# Side-chain substitutions in a minibinder against a Shouchella helix-turn-helix protein

The target was a helix-turn-helix domain-containing protein from Shouchella, possibly a single domain of it.

Target sequence: MHLTAEQVAAIRRVFALSQRKFAESIGVSDTYVYFVETGQKPISSKVSAKVVEVYGIDAERLSEIMTIAKTYNLPDKVTG

Starting binder: SDSTERQIALVIKLMVKRIDELMREFRRAAKRSSSEAEEAIKSADENFKKFKKIRSLYLNKQISTKEAVRELLGIMLDLRRIIRKLEKLQ

This is the structural model for those sequences.
Amino acid sequence: MHLTAEQVAAIRRVFALSQRKFAESIGVSDTYVYFVETGQKPISSKVSAKVVEVYGIDAERLSEIMTIAKTYNLPDKVTG
Amino acid sequence: SDSTERQIALVIKLMVKRIDELMREFRRAAKRSSSEAEEAIKSADENFKKFKKIRSLYLNKQISTKEAVRELLGIMLDLRRIIRKLEKLQ
Repeated sequence: MHLTAEQVAAIRRVFALSQRKFAESIGVSDTYVYFVETGQKPISSKVSAKVVEVYGIDAERLSEIMTIAKTYNLPDKVTG
Repeated sequence: SDSTERQIALVIKLMVKRIDELMREFRRAAKRSSSEAEEAIKSADENFKKFKKIRSLYLNKQISTKEAVRELLGIMLDLRRIIRKLEKLQ
């Protein structure tokens, strides 16, 4: 499974995580997360696989996340 | 790997924190809800029971970290949908 920038952002937002805390959870810089989410850098297959593994993402869960993110207009960086 | 296991443990901590926040948000929303919210409230209570069970199993090392993270993700997403349903009834 390879995640798009939109899917990465949706995962982070459903968790109400800042870009910094999300980056920490997957072992990358917050600058890298920013560049991926703004479309300035494609997400690497290695980093995509790390997100999928540590957040327990499968096809069903990803579909649920995308529906929630699109339907509920979740805040970008902070709800908690 | 050891690095991945530590990353999953961090994500579990973040999920527990987020679920606690959602439970509080749910309770606030449920106080303002009508009788039409009974189904959503029952569904939330089932998720609260499951959360307590999964957290206990995780803390007692009776469930793997990967199984715990998958279960907590499902609980979190269910609660997010339930809260939205309550908000639409407002």

All structures and effects described here were computed, and none was measured by experiment.

## Q7N, Y58W and M76Q

With Q7N, Y58W and M76Q, the candidate scored far below the starting design. Binder Q7, in helix 1, had hydrogen-bonded to target K50 and touched I26 and V54. Binder M76, in helix 3, had rested against target V14 and F15, while Y58 in helix 2 made no consistent contact. No reliable complex was modelled, so the cause was unclear, and the starting design remained the current lead.

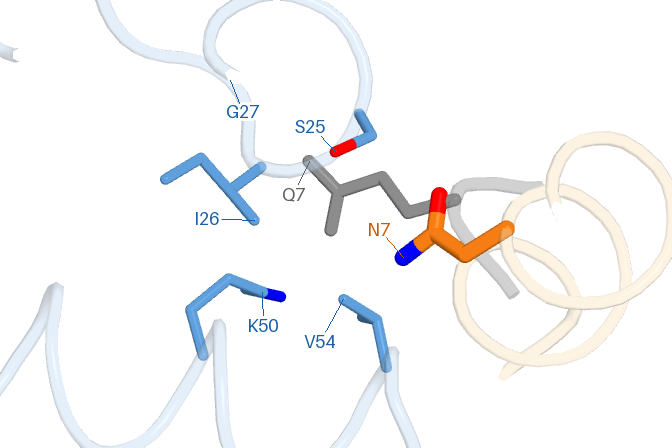
Q7N laid onto the earlier pose near target I26, K50 and V54, with the old side chain gray, the new one orange and target residues blue. Here and below, any dashes link polar atoms that lie close in one sampled model; the text follows the consensus of the predictions, so the two can differ.

## R18Q and K85Q

R18Q with K85Q was predicted to strengthen binding, and both were carried forward. Binder R18 had lain against target F15 and A16, which glutamine only grazed. Position 85 stayed off the interface, and binder V69 lost its contact with target Y55. These contacts did not explain the gain, although shedding positive charge may have helped.

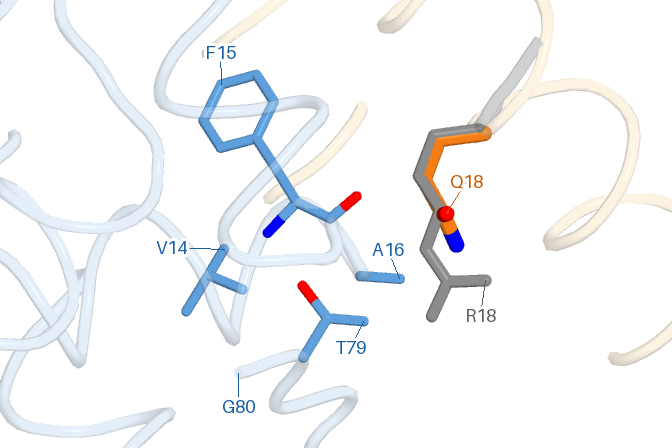
R18Q beside target V14, F15 and A16.

## Q18Y and L77F

The Q18Y and L77F candidate underperformed the current lead badly in silico and was dropped. Binder Q18 had been peripheral, but L77 in helix 3 had nestled against target I65 and I68. A rigid ring may have fitted that aliphatic patch poorly, though without a credible pose the two substitutions could not be told apart.

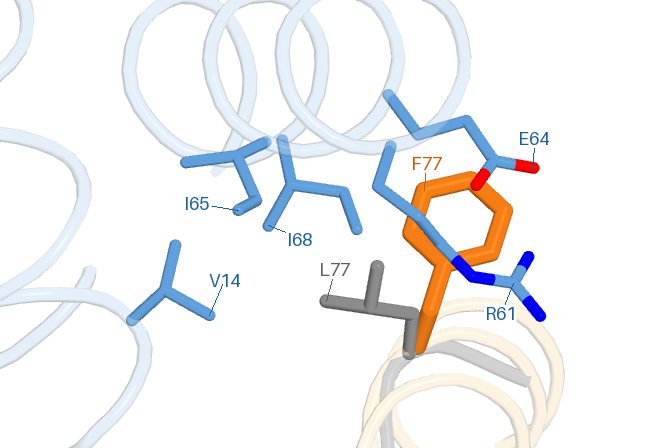
L77F laid onto the earlier pose near target E64, I65 and I68.

## Q7N, M15P and L77A

Predicted binding was far weaker with Q7N, M15P and L77A, so none was kept. The placement of the binder became uncertain. Binder M15 had touched target F15, and proline, lacking a backbone NH, could have disrupted helix 1. Alanine at binder position 77 would also cover much less of target I65 and I68.

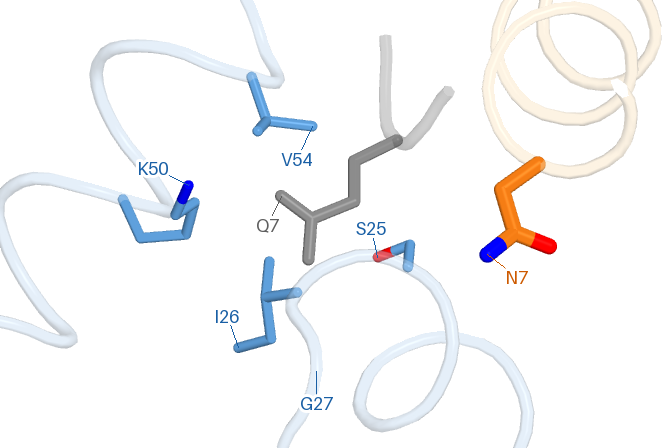
Q7N superimposed on the earlier pose near target I26, K50 and V54.

## L14F, M76Q and R84L

Together, L14F, M76Q and R84L outperformed the current lead in silico and replaced it. Binder F14 met target L17 and K21 as leucine had, but offered a broader face to the leucine side chain and the lysine's hydrocarbon stem. Binder L84 kept arginine's contact with target Y72 and added T71, while Q76 retained target F15 but lost V14.

Elsewhere, binder Q7 reached target S25 and binder L73 reached target I57. Better nonpolar coverage was a plausible reason for the gain, but no single substitution could be credited.

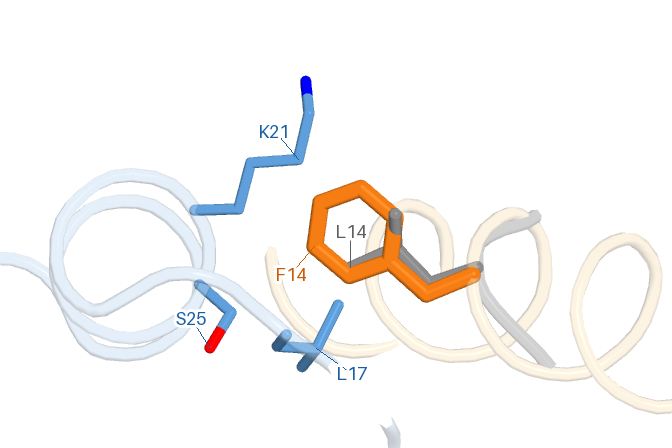
L14F next to target L17, K21 and S25.

## T4V, F14L and R81K

The candidate carrying T4V, F14L and R81K scored below the current lead and was set aside. Valine at binder position 4 still touched target E53 but lacked the hydroxyl for threonine's hydrogen bond to K50. Binder L14 held target L17 and lost K21. Binder K81 preserved the salt bridge to target E64 and added contact with I68, but binder D78 now sat near E64, like charge against like. The lost contacts and this repulsion could each have contributed.

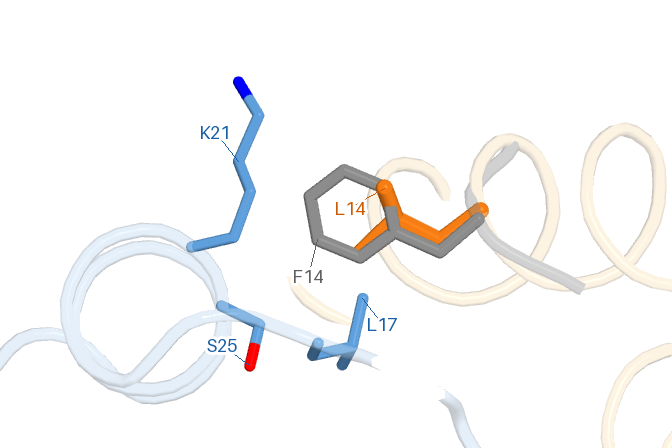
F14L beside target L17, K21 and S25.

## L73F, L77E and L84Y

L73F, L77E and L84Y were predicted to weaken binding sharply and were not retained. Binder L73 had sat among target F15, I57 and R61, L77 against I65 and I68, and L84 against T71 and Y72. No dependable pose emerged. Glutamate on a hydrophobic patch near the acidic target E64 was one likely problem, and the larger rings may have added crowding.

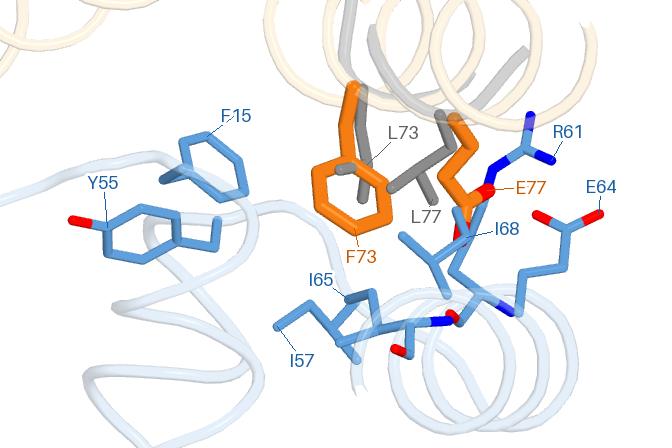
L73F and L77E laid onto the earlier pose near target F15, R61, E64, I65 and I68.

## R70V, L73R and L77K

Combining R70V, L73R and L77K left the candidate far below the current lead, which stayed in place. Binder R70 had touched target G56, a contact the shorter valine might not reach. The other substitutions put positive charges where binder leucines had covered largely nonpolar surface, with R73 also near target R61. Burying those charges was probably costly, though the complex was too uncertain to show it.

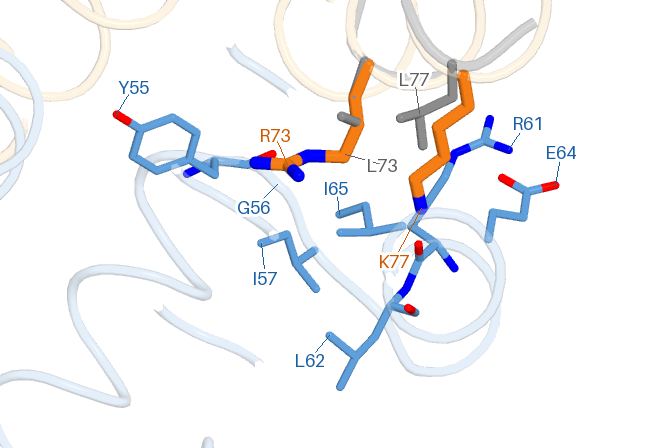
L73R and L77K superimposed on the earlier pose near target I57, R61, E64 and I65.

## F14M, L73D and L84F

Predicted binding fell steeply with F14M, L73D and L84F, and the candidate was discarded without a trustworthy pose. Aspartate at binder position 73 might in principle pair with target R61, but it could not replace leucine's hydrophobic contact with F15 and I57. The contributions of binder M14 and F84 remained unknown.

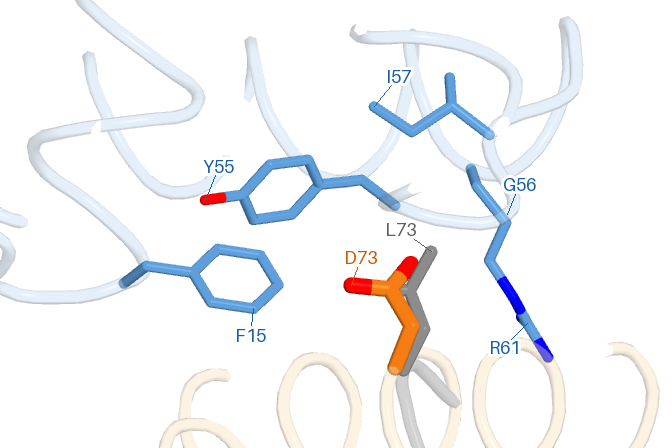
L73D laid onto the earlier pose near target F15, I57 and R61.

## Q7F and L10I

Q7F with L10I scored far below the current lead and went no further. Binder Q7 had fitted among target S25, K50 and V54, hydrogen-bonding to the lysine, and phenylalanine was both bulkier and nonpolar. Isoleucine's branching near the backbone may also have altered how binder position 10 met target E24 and S25. With no convincing complex, both ideas remained inferences.

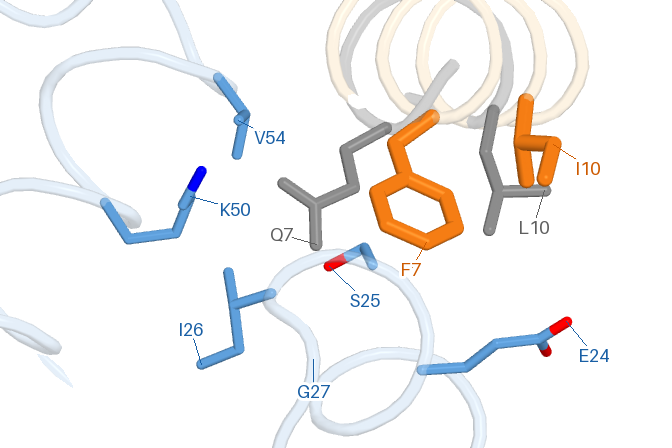
Q7F and L10I superimposed on the earlier pose near target E24, S25, K50 and V54.

## L10R and F14I

The L10R and F14I candidate underperformed in silico, leaving the current lead unchanged. Binder R10 formed a salt bridge with target E24 but gave up leucine's snug contact with E24 and S25. Binder I14 touched target L17 without reaching K21. Binder Q7 also lost target S25, and binder D78 again approached target E64. The new ion pair apparently did not make up for these changes.

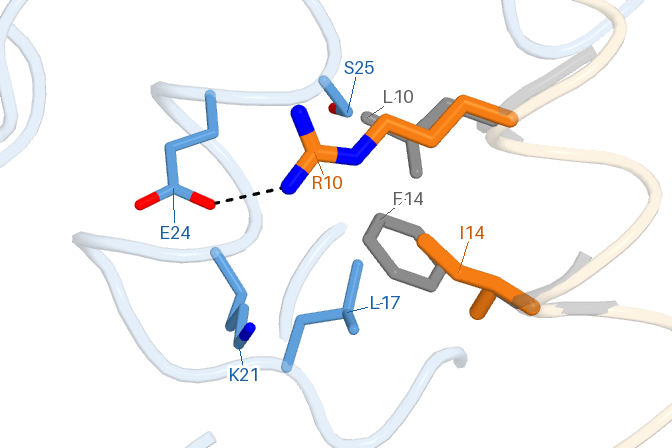
L10R and F14I beside target L17, K21, E24 and S25.

## T4W, V11W and L84I

T4W, V11W and L84I were predicted to weaken binding greatly and were left behind. The binder had no well-defined placement. Its small V11 had sat against target V54 and Y55, where tryptophan may not have had room. Binder W4 also removed the hydroxyl that had bonded to target K50, and the effect of I84 could not be separated out.

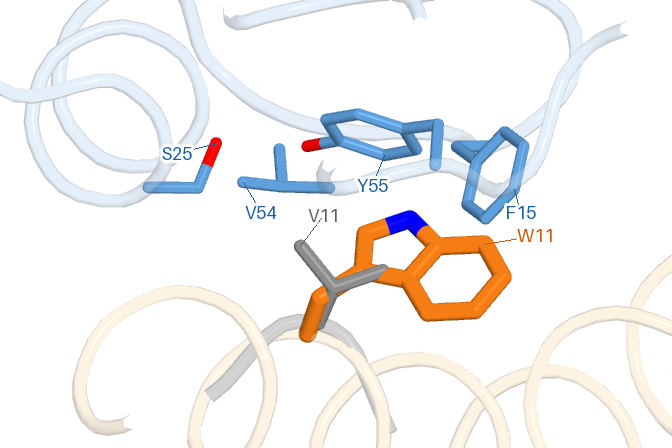
V11W laid onto the earlier pose near target F15, V54 and Y55.

## Q7N, I8R and R80T

With Q7N, I8R and R80T, the candidate scored about level with the current lead and did not replace it. Binder N7 kept target S25 and V54 but lost the hydrogen bond to K50. Binder R8 retained isoleucine's contact with target V54 and added a salt bridge and a backbone hydrogen bond to E53. Binder T80 only brushed target I68, whereas arginine had lain against V14 and I68 and bonded to the V14 backbone.

Binder K88 gained target Y72, while binder K66 lost its salt bridge to target E53 and binder L73 lost target I57. Gains and losses may have cancelled. The result also suggested that Q7N alone did not account for the earlier large drops.

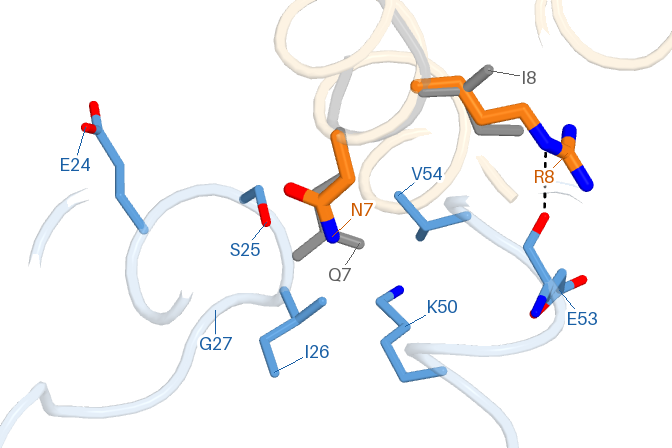
Q7N and I8R near target S25, K50, E53 and V54.

## Q7L and V11L

Predicted binding was much weaker with Q7L and V11L, and neither was adopted. No pose could be assigned with confidence. Leucine removed the polar amide at binder position 7 and added bulk at position 11. Since both positions had touched target V54, crowding there was a reasonable guess.

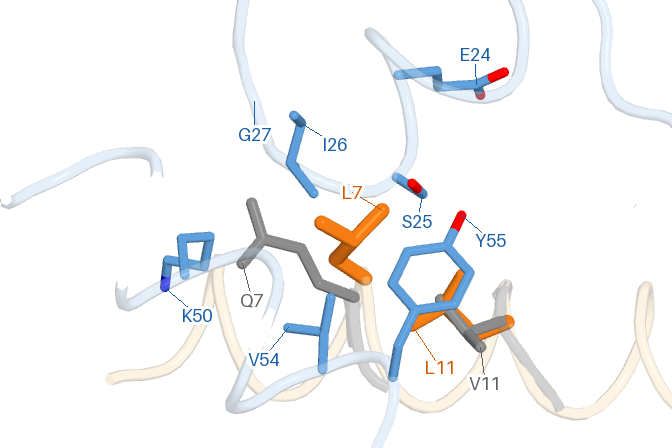
Q7L and V11L superimposed on the earlier pose near target S25, K50, V54 and Y55.

## E25Q and G74S

E25Q and G74S left predicted binding essentially unchanged, so the current lead stood. Binder position 25 lost a faint contact with target Y72, and S74 skimmed target R61 just as glycine had. Binder L73 slipped away from target I57. Both substituted positions lay at the fringe of the interface, consistent with the lack of effect.

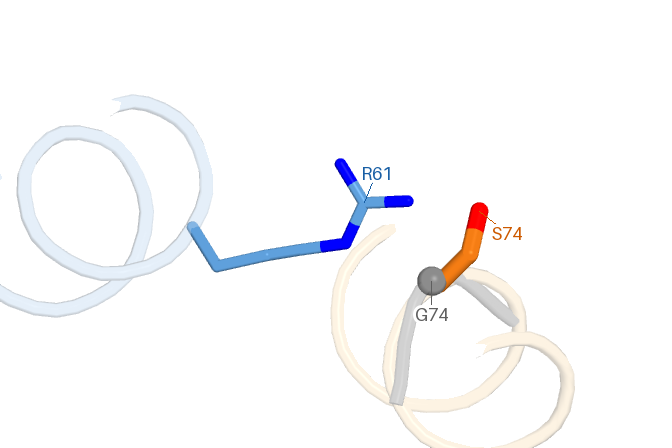
G74S next to target R61.

## E25D and L73F

The E25D and L73F candidate scored far below the current lead and was not kept. Binder F73 retained target F15, I57 and R61 and added I65, while D25 lost the marginal contact with target Y72. Binder Q18 and Q76 gained hydrogen bonds to the backbone of target A16 and F15, respectively. However, binder L10 lost target S25, and binder R80 no longer lay against target V14.

The contacts did not readily explain so large a drop. Because position 25 had tolerated glutamine, the ring at 73 was the likelier cause, perhaps by shifting the binder.

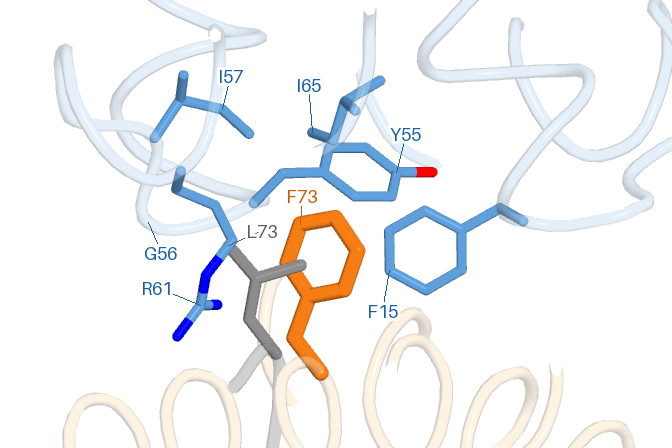
L73F among target F15, I57, R61 and I65.

## I8R and Q18I

I8R with Q18I outperformed the current lead in silico, and both were kept. Binder R8 maintained contact with target V54 and hydrogen-bonded to the backbone of E53, which isoleucine's side chain could not do. Binder I18 only grazed target F15.

Binder L77 gained contact with target E64, and binder R81 with target I68. The K66 salt bridge to target E53 disappeared, as did the contacts of binder L73 with target I57 and binder Q76 with target F15. The new hydrogen bond may have helped, but I8R was never tested alone.

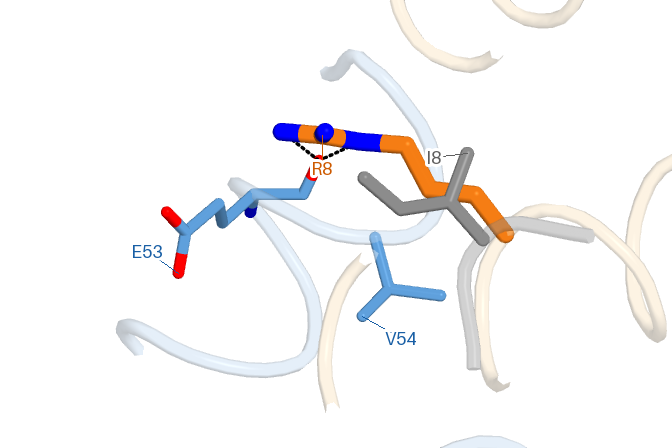
I8R beside target E53 and V54.

## What the predictions favor against this target

That last candidate was the best overall, carrying I8R, L14F, R18I, M76Q, R84L and K85Q. It scored far above the starting design, with a confidently predicted interface.

Final binder: SDSTERQRALVIKFMVKIIDELMREFRRAAKRSSSEAEEAIKSADENFKKFKKIRSLYLNKQISTKEAVRELLGIQLDLRRIILQLEKLQ

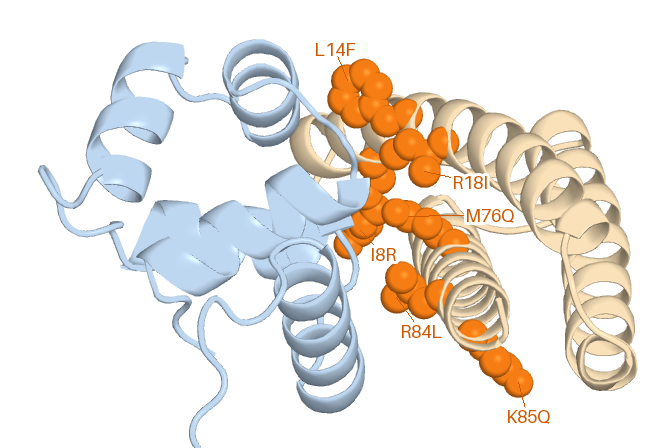
The final complex, with the target pale blue, the binder pale orange and side chains that differ from the start as orange spheres.

On binder helix 1, the predictions favored polar T4 and Q7 facing target K50, and R8 reaching the backbone of target E53. Alongside them, binder L10 covered target E24 and S25, a small V11 met V54 and Y55, M15 touched F15, and an aromatic F14 spanned L17 and K21.

On binder helix 3, they favored leucines: L73 against target F15 and R61, L77 against I65 and I68, and L84 against T71. Binder R80 supplied a hydrogen bond to the backbone of target V14, and R81 a salt bridge to target E64.

The predictions argued against rings or charges at binder positions 73 and 77, alanine at 77, larger residues at 11, nonpolar residues at 4 and 7, smaller aliphatic residues at 14, and proline within helix 1. Every candidate combined substitutions, so these preferences were inferred from recurring patterns and chemistry.